The starting design was a 94-residue minibinder that laid two helices against an SCP2 domain-containing protein from Alphaproteobacteria.

Target sequence: MRGNNTMELEEIRAKIQRGLDKKPIEDSLKFDCGTEGAISIHGGTARLADDPADCTIHISRENLAKLMMGDLNPLTAFTFGKIKVSGDMAIAMKLGKLLG

Starting design: SEAAQEKTLKRIQKEFIELASEVKATFKNEVKKIKKEVKDPKKQKKAIKDVTKLALKNLREIMTDVIKKLPKRVAKELKKTAKRELDKIAKAFS

Folding the sequences together gives this model.
């Protein structure tokens, strides 16, 4: 069994990609997990990469996994500081509605 | 142009008002939890104050970031919008 603490970034990337295949986002977006790595989304493709993006979501790998599994509410995460947003707020709000 | 600035201002105002309303609802749920779980009146009051400060800080930070790239007129109006919405949240525990 793999718990949320052991979910690798590639598994998270693949889950994000499946969501993008259903509901593409044209904006560029990055999940910055600090020393654990980053997932960059450009042209509806999620890659294990640390590229510039219009919106950056600062989040731990564990919390990102929870977001993708539906175990963490995006708004709760933002309100209590588990995520921080830099760049274009509108992109983050659009993402929050898609995950909510 | 002034028309483009006004469109941007109204769009961001609407987005922030929506976000603040959602944060307020999330905050109210957390306050209910604290009131149920924390029995000591002094600890309860401190816990509510701490989560209120955190919610206000996070909302303030996102608006601060948004206005950095905007004309001063638009930034000034958005600061007023943010102040009004933050004040609503601050009153939510009184």
């Amino acid at each position: 069994m793999r718990g949320n603490n052991t979910m690798e970034l590639e598994e998270i990337r693949a889950k994000i990609q499946r969501g993008l295949d259903k509901k593409p986002i044209e904006d560029s977006l990055k999940f910055d997990c600090g020393t654990e790595g980053a997932i960059s989304i450009h042209g509806g493709t999620a890659r294990l990469a640390d590229d510039p993006a219009d919106c950056t979501i600062h989040i731990s790998r564990e919390n990102l996994a929870k977001l993708m599994m539906g175990d963490l509410n995006p708004l709760t995460a933002f309100t209590f500081g588990k995520i921080k947003v830099s760049g274009d707020m509108a992109i983050a709000m659009k993402l929050g509605k898609l995950l909510g | 142009s002034e028309a483009a600035q006004e469109k941007t201002l109204k769009r961001i105002q609407k987005e922030f008002i929506e976000l603040a309303s959602e944060v307020k609802a999330t905050f109210k749920n957390e306050v209910k939890k604290i009131k149920k779980e924390v029995k000591d009146p002094k600890k309860q009051k401190k816990a509510i104050k701490d989560v209120t400060k955190l919610a206000l800080k996070n909302l303030r930070e996102i608006m601060t970031d948004v206005i950095k790239k905007l004309p001063k007129r638009v930034a000034k109006e958005l600061k007023k919008t943010a102040k009004r919405e933050l004040d609503k949240i601050a009153k939510a525990f009184s």

All structures and binding outcomes here were computed from modeled complexes, and none was measured.

The binder's first helix ran along target residues L75, T76, F78, T79, F80, A90 and M93, with a salt bridge from binder E18 to target K97. Its second helix shared F78 and F80, covered V85 and M89, hydrogen-bonded to the target's backbone, and paired binder E61 with target K84. Each mutant was compared with the current lead, initially this design.

## Mutant 1: E15->V and V51->W

Binder E15, in the first helix, rested against target A90 and M93, while V51, in the second, touched F80. In the predictions, replacing both appeared to compromise binding. The mutant could not be placed reliably on the target, leaving each replacement's role unclear, and neither was kept.

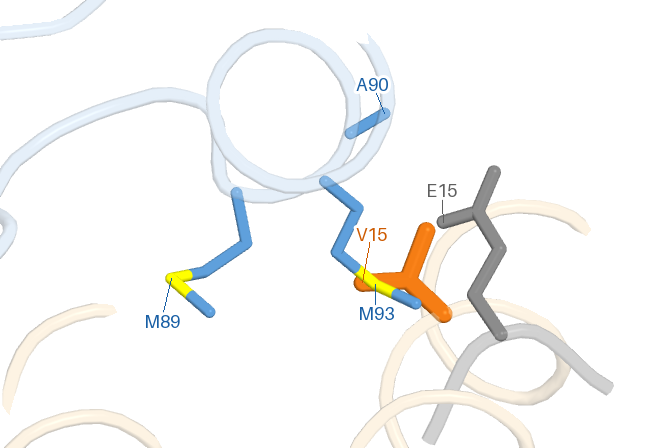
E15->V near target M89, A90 and M93, with the old side chain gray, the new one orange and target residues blue. Each close-up shows one of several predicted models, with close polar atoms joined by dashes; the text follows the consensus of the predictions, so the two can differ.

## Mutant 2: N58->R

Binder N58, in the second helix, touched target F78 and hydrogen-bonded to the backbone of F78 and T79. The N58->R mutant's predicted affinity sank below that of the current lead. No dependable model emerged, but arginine was plausibly too long to reproduce the short amide's backbone bonds.

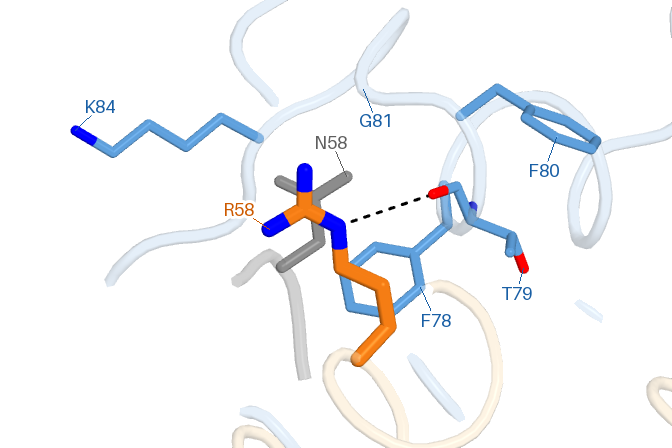
N58->R beside target F78, T79, F80, G81 and K84.

## Mutant 3: N58->L and I62->F

This pair replaced the same asparagine along with binder I62, which lay one turn away against target V85 and M89. The mutant was predicted to bind more loosely and was dropped. Its placement was uncertain. Leucine cannot form side-chain hydrogen bonds, which could explain the loss, although the phenylalanine may also have contributed.

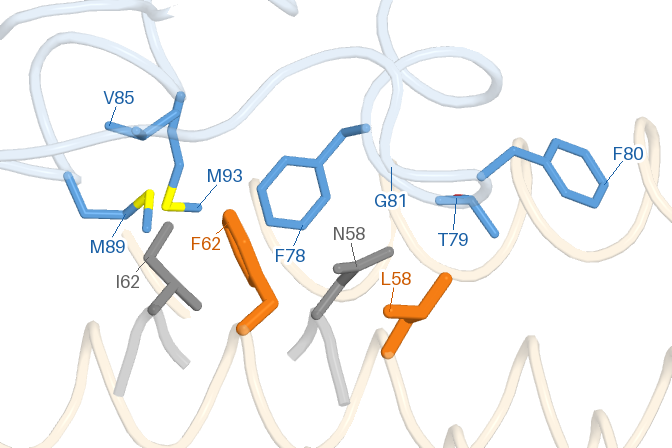
N58->L and I62->F with target F78 to G81, V85, M89 and M93.

## Mutant 4: E15->V

Here binder E15, the neighbor of target A90 and M93, became valine with no accompanying change. The replacement weakened computed affinity, so valine was unfavorable even without the tryptophan at position 51. There were no trustworthy contacts to show why.

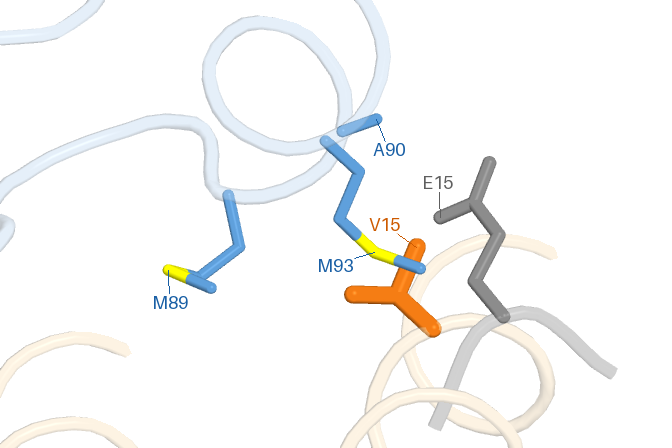
E15->V alone, facing target M89, A90 and M93.

## Mutant 5: D65->G

Binder D65, in the second helix, hydrogen-bonded to the backbone of target G87. When evaluated, D65->G hurt predicted binding, and the starting design remained the current lead. The bound arrangement was unresolved. Glycine has no side chain to make that bond and tends to destabilize helices, and either effect could have mattered.

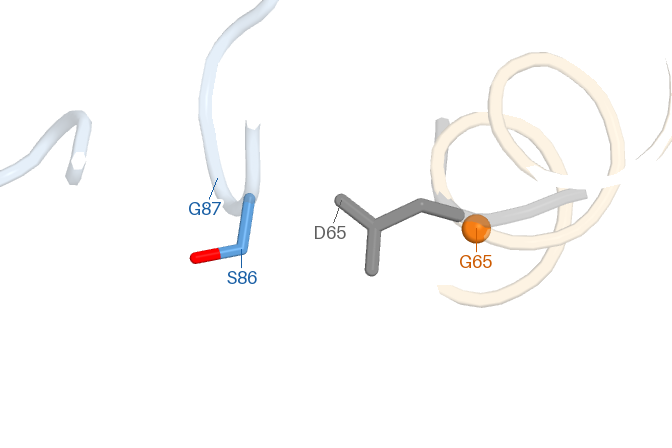
D65->G laid onto the earlier design's pose, near target S86 and G87.

## Mutant 6: V51->A and I62->Y

Binder V51 had leaned on target F80, and I62 on V85 and M89. Compared with the current lead, the two replacements produced tighter predicted binding, and both were carried forward.

A51 only grazed F80, whereas Y62 met target F78, V85 and M89 and hydrogen-bonded to the G87 backbone. Elsewhere, binder L19 lost M93, V23 lost T79, and N58 lost its bond to F78. Tyrosine's combination of a ring and a hydroxyl offered a likely explanation for the gain, though its effect was not separated from the alanine's.

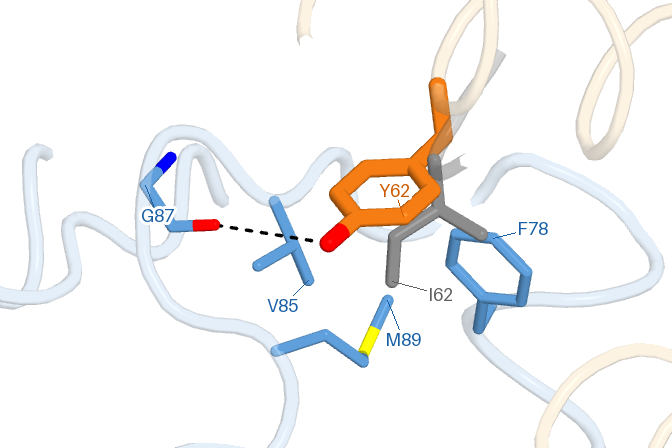
I62->Y among target F78, V85, G87 and M89.

## Mutant 7: E61->R

Binder E61 formed the second helix's salt bridge with target K84. In the models, E61->R appeared to impair binding, and it was set aside. The arginine hardly reached K84. Exchanging an attractive charge for a repulsive one probably outweighed the contacts gained between binder V23 and target T79 and between binder T26 and target L75.

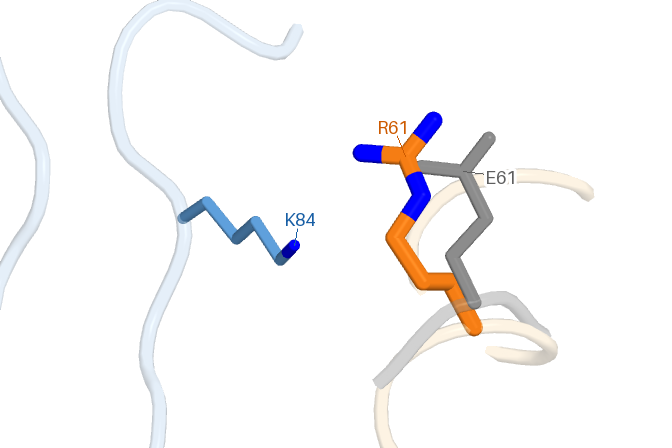
E61->R opposite target K84.

## Mutant 8: V23->W

Binder V23, in the first helix, sat against target F78. The V23->W mutant's computed affinity fell far below that of the current lead. No convincing complex formed in the modeling, perhaps because a space suited to valine could not accommodate tryptophan's double ring.

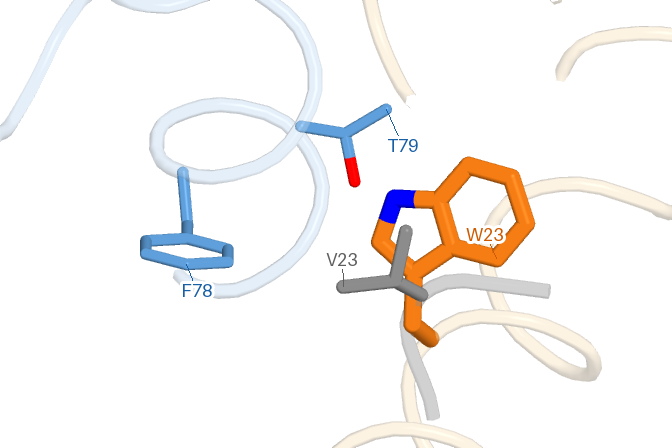
V23->W next to target F78 and T79.

## Mutant 9: E15->T

In the current lead, binder E15 lay close to target D88, another negative charge. With E15->T, the binder was predicted to hold the target more tightly, and this mutant became the current lead.

T15 nestled against target M89 and A90. Binder L19 regained M93 and V23 regained T79, while E61 lost its salt bridge and Y62 left F78. Relief of charge repulsion may have helped. Yet valine, also uncharged and similar in size, had fared worse in the starting design, so threonine's hydroxyl or the changed surroundings probably mattered too.

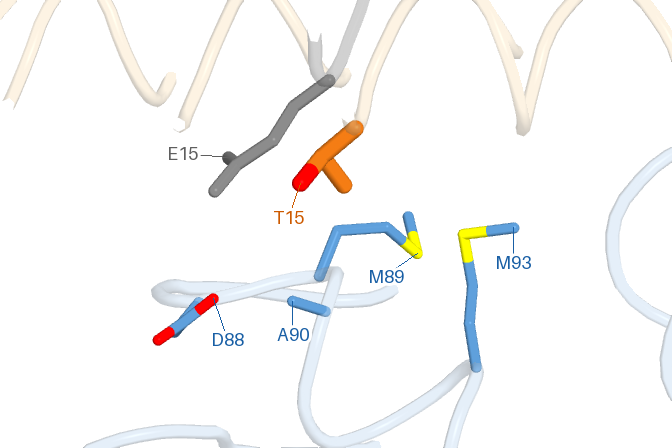
E15->T with target D88, M89, A90 and M93.

## Mutant 10: E30->L

Binder E30, farther along the first helix, touched target F80. Replacing it with leucine lowered predicted affinity, and the change was not kept. L30 still touched F80 and binder Y62 recovered F78, but T15 lost A90. A more hydrophobic side chain brought no advantage, suggesting that this position suited a residue with a polar tip.

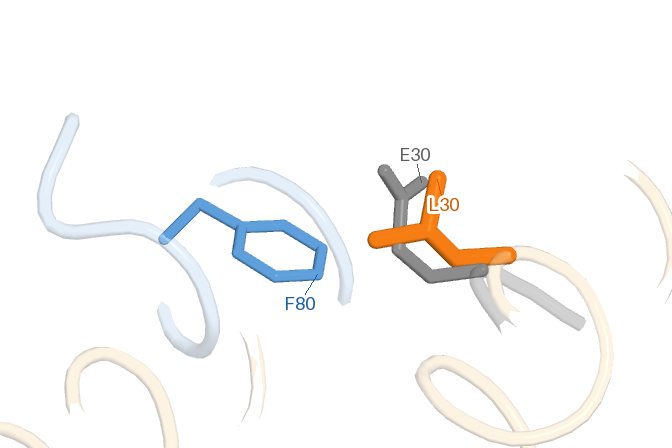
E30->L beside target F80.

## Mutant 11: Y62->W and V66->D

Binder Y62 now lay on target M89 and hydrogen-bonded to the backbone of G87 and M89, while nearby V66 had no consistent target contact. On evaluation, the pair severely hurt predicted binding.

W62 stayed on M89 without the backbone bonds, and D66 only skimmed target V85, S86 and G87. Binder E61 regained its salt bridge. Losing the tyrosine hydroxyl, putting a charge in a formerly hydrophobic position, or both could account for the drop.

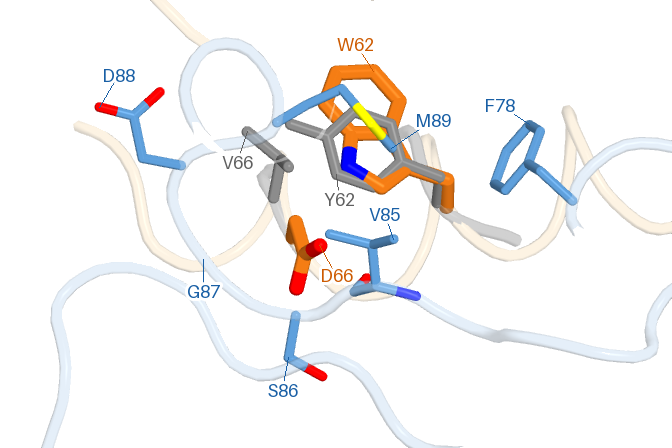
Y62->W and V66->D near target F78 and V85 to M89.

## Mutant 12: F27->V and E30->K

Binder F27 and E30, a turn apart in the first helix, both contacted target F80. Relative to the current lead, replacing them produced tighter modeled binding, and both replacements were adopted.

V27 only brushed target T79 and F80, while K30 maintained contact with F80. Binder T26 also reached F80, and the E61 salt bridge to K84 returned. The smaller valine may have let the helix settle, and lysine can lay its carbon chain on a ring while keeping its charge in water. Neither replacement was tested alone.

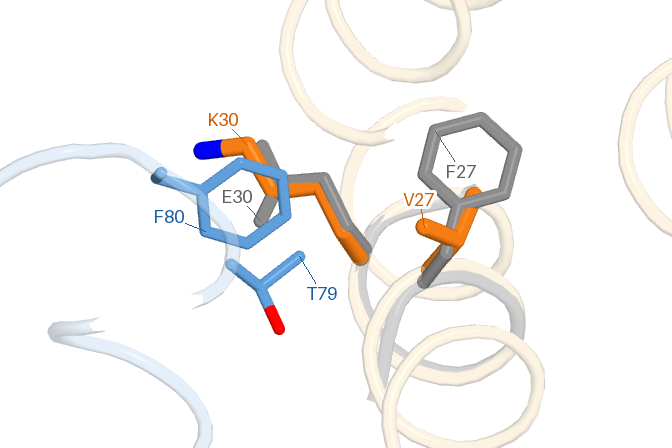
F27->V and E30->K around target T79 and F80.

## Mutant 13: E22->I

Binder E22, in the first helix, rested on target L75. According to the predictions, E22->I appeared to compromise binding, so glutamate stayed. I22 touched both L75 and M93, but binder T15 lost A90 and E18 lost its salt bridge to K97. The extra local contact seemed to come at the expense of neighboring ones.

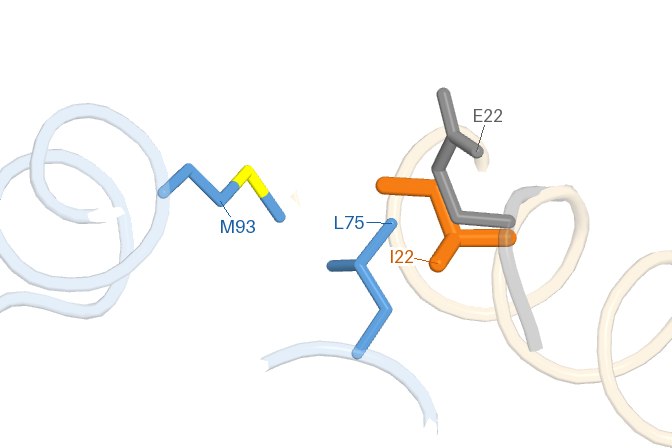
E22->I with target L75 and M93.

## Mutant 14: N58->D

Binder N58 still hydrogen-bonded to the backbone of target T79. The N58->D mutant's expected affinity dropped far below that of the current lead, and no reliable placement was found. Aspartate has nearly asparagine's shape but is charged and cannot donate a side-chain hydrogen bond, which suggested that the site needed a neutral donor.

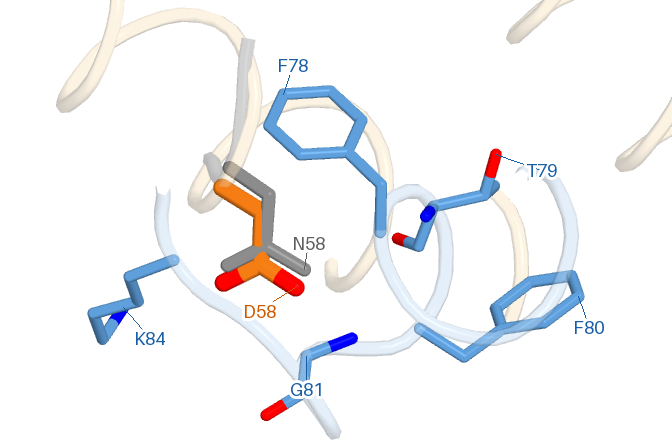
N58->D laid onto the earlier design's pose, beside target F78 to G81 and K84.

## Mutant 15: E18->A and A51->L

Binder E18 touched target M93 and formed a salt bridge with K97, while A51 scarcely met F80. The double mutant was predicted to bind about as well as the current lead, which was retained. A18 lost the bridge and most contact with M93, whereas L51 reached F80. A loss and a gain may have canceled, or both may have mattered little.

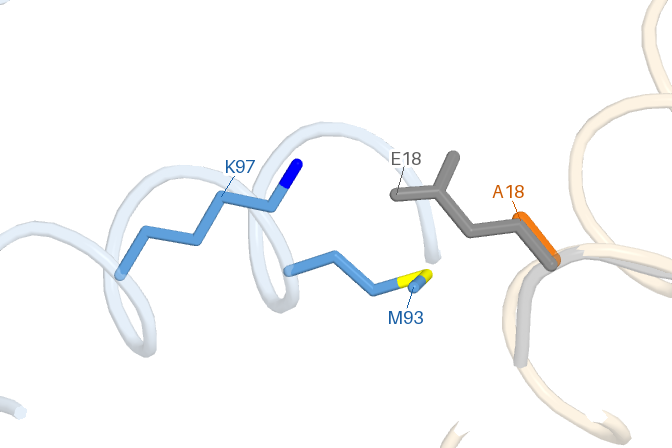
E18->A facing target M93 and K97.

## Mutant 16: T15->I and N58->I

Binder T15 lay against target M89 and A90, and N58 bonded to the T79 backbone. Isoleucine at both positions greatly weakened predicted affinity. The modeling gave no credible arrangement. Loss of the amide fitted the other results at position 58, although T15->I could have shared the blame.

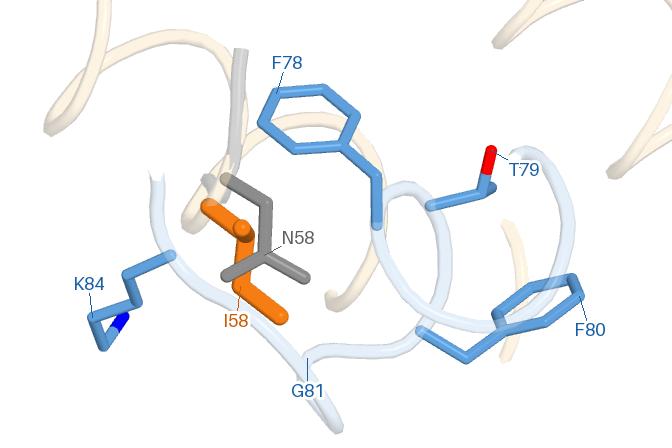
N58->I laid onto the earlier design's pose, near target F78 to G81 and K84.

## Mutant 17: R11->K and L54->Y

Binder R11, in the first helix, formed a salt bridge with target D88, and L54, in the second, touched F80. Together, the replacements neither helped nor hurt computed binding appreciably, and they were not adopted. K11 kept the bridge and Y54 stayed on F80, though binder T26 lost that ring. Each new side chain apparently did much the same job as the old.

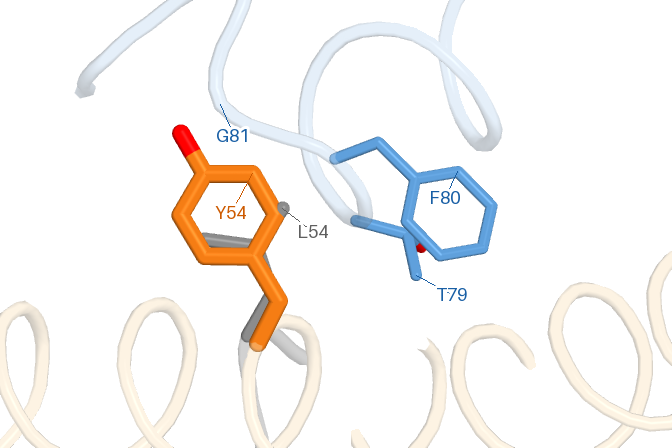
L54->Y alongside target T79, F80 and G81.

## The final design and what the target favors

Mutant 12 was the best design overall. It carried E15->T, F27->V, E30->K, V51->A and I62->Y, had a confidently modeled interface, and was predicted to bind far better than the start.

Final design: SEAAQEKTLKRIQKTFIELASEVKATVKNKVKKIKKEVKDPKKQKKAIKDATKLALKNLREYMTDVIKKLPKRVAKELKKTAKRELDKIAKAFS

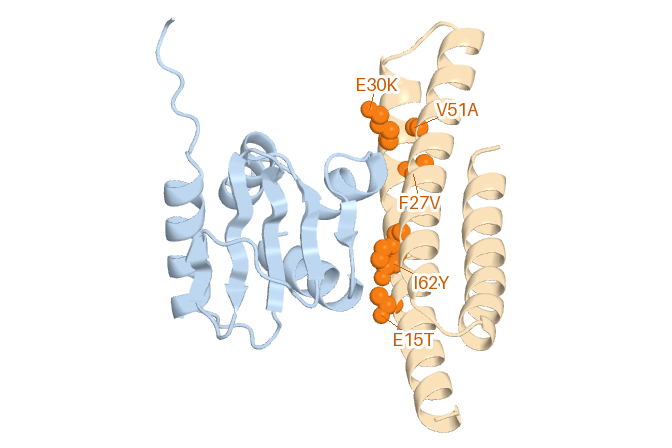
The whole final complex, with the target pale blue, the binder pale orange and side chains that differ from the start as orange spheres.

The predictions favored a binder that combined hydrophobic contact with hydrogen bonds to the target's backbone. Binder N58 bonded to target T79, and Y62 bonded to G87 while covering M89. Every mutant that replaced either residue fared worse. Aliphatic side chains at binder positions 19, 23 and 59 surrounded target F78, while T26, K30 and L54 gathered around F80. Small, polar threonine suited position 15, beside target M89 and A90.

The favored design also matched charges, pairing binder R11, E18 and E61 with target D88, K97 and K84, respectively. Positions 11, 18, 51 and 54 tolerated the paired replacements in mutants 15 and 17. The predictions argued against great bulk at 23, a positive charge at 61, glycine at 65, tryptophan at 62 combined with aspartate at 66, and the hydrophobic replacements tried at 15, 22 and 30, even though these faced hydrophobic parts of the target.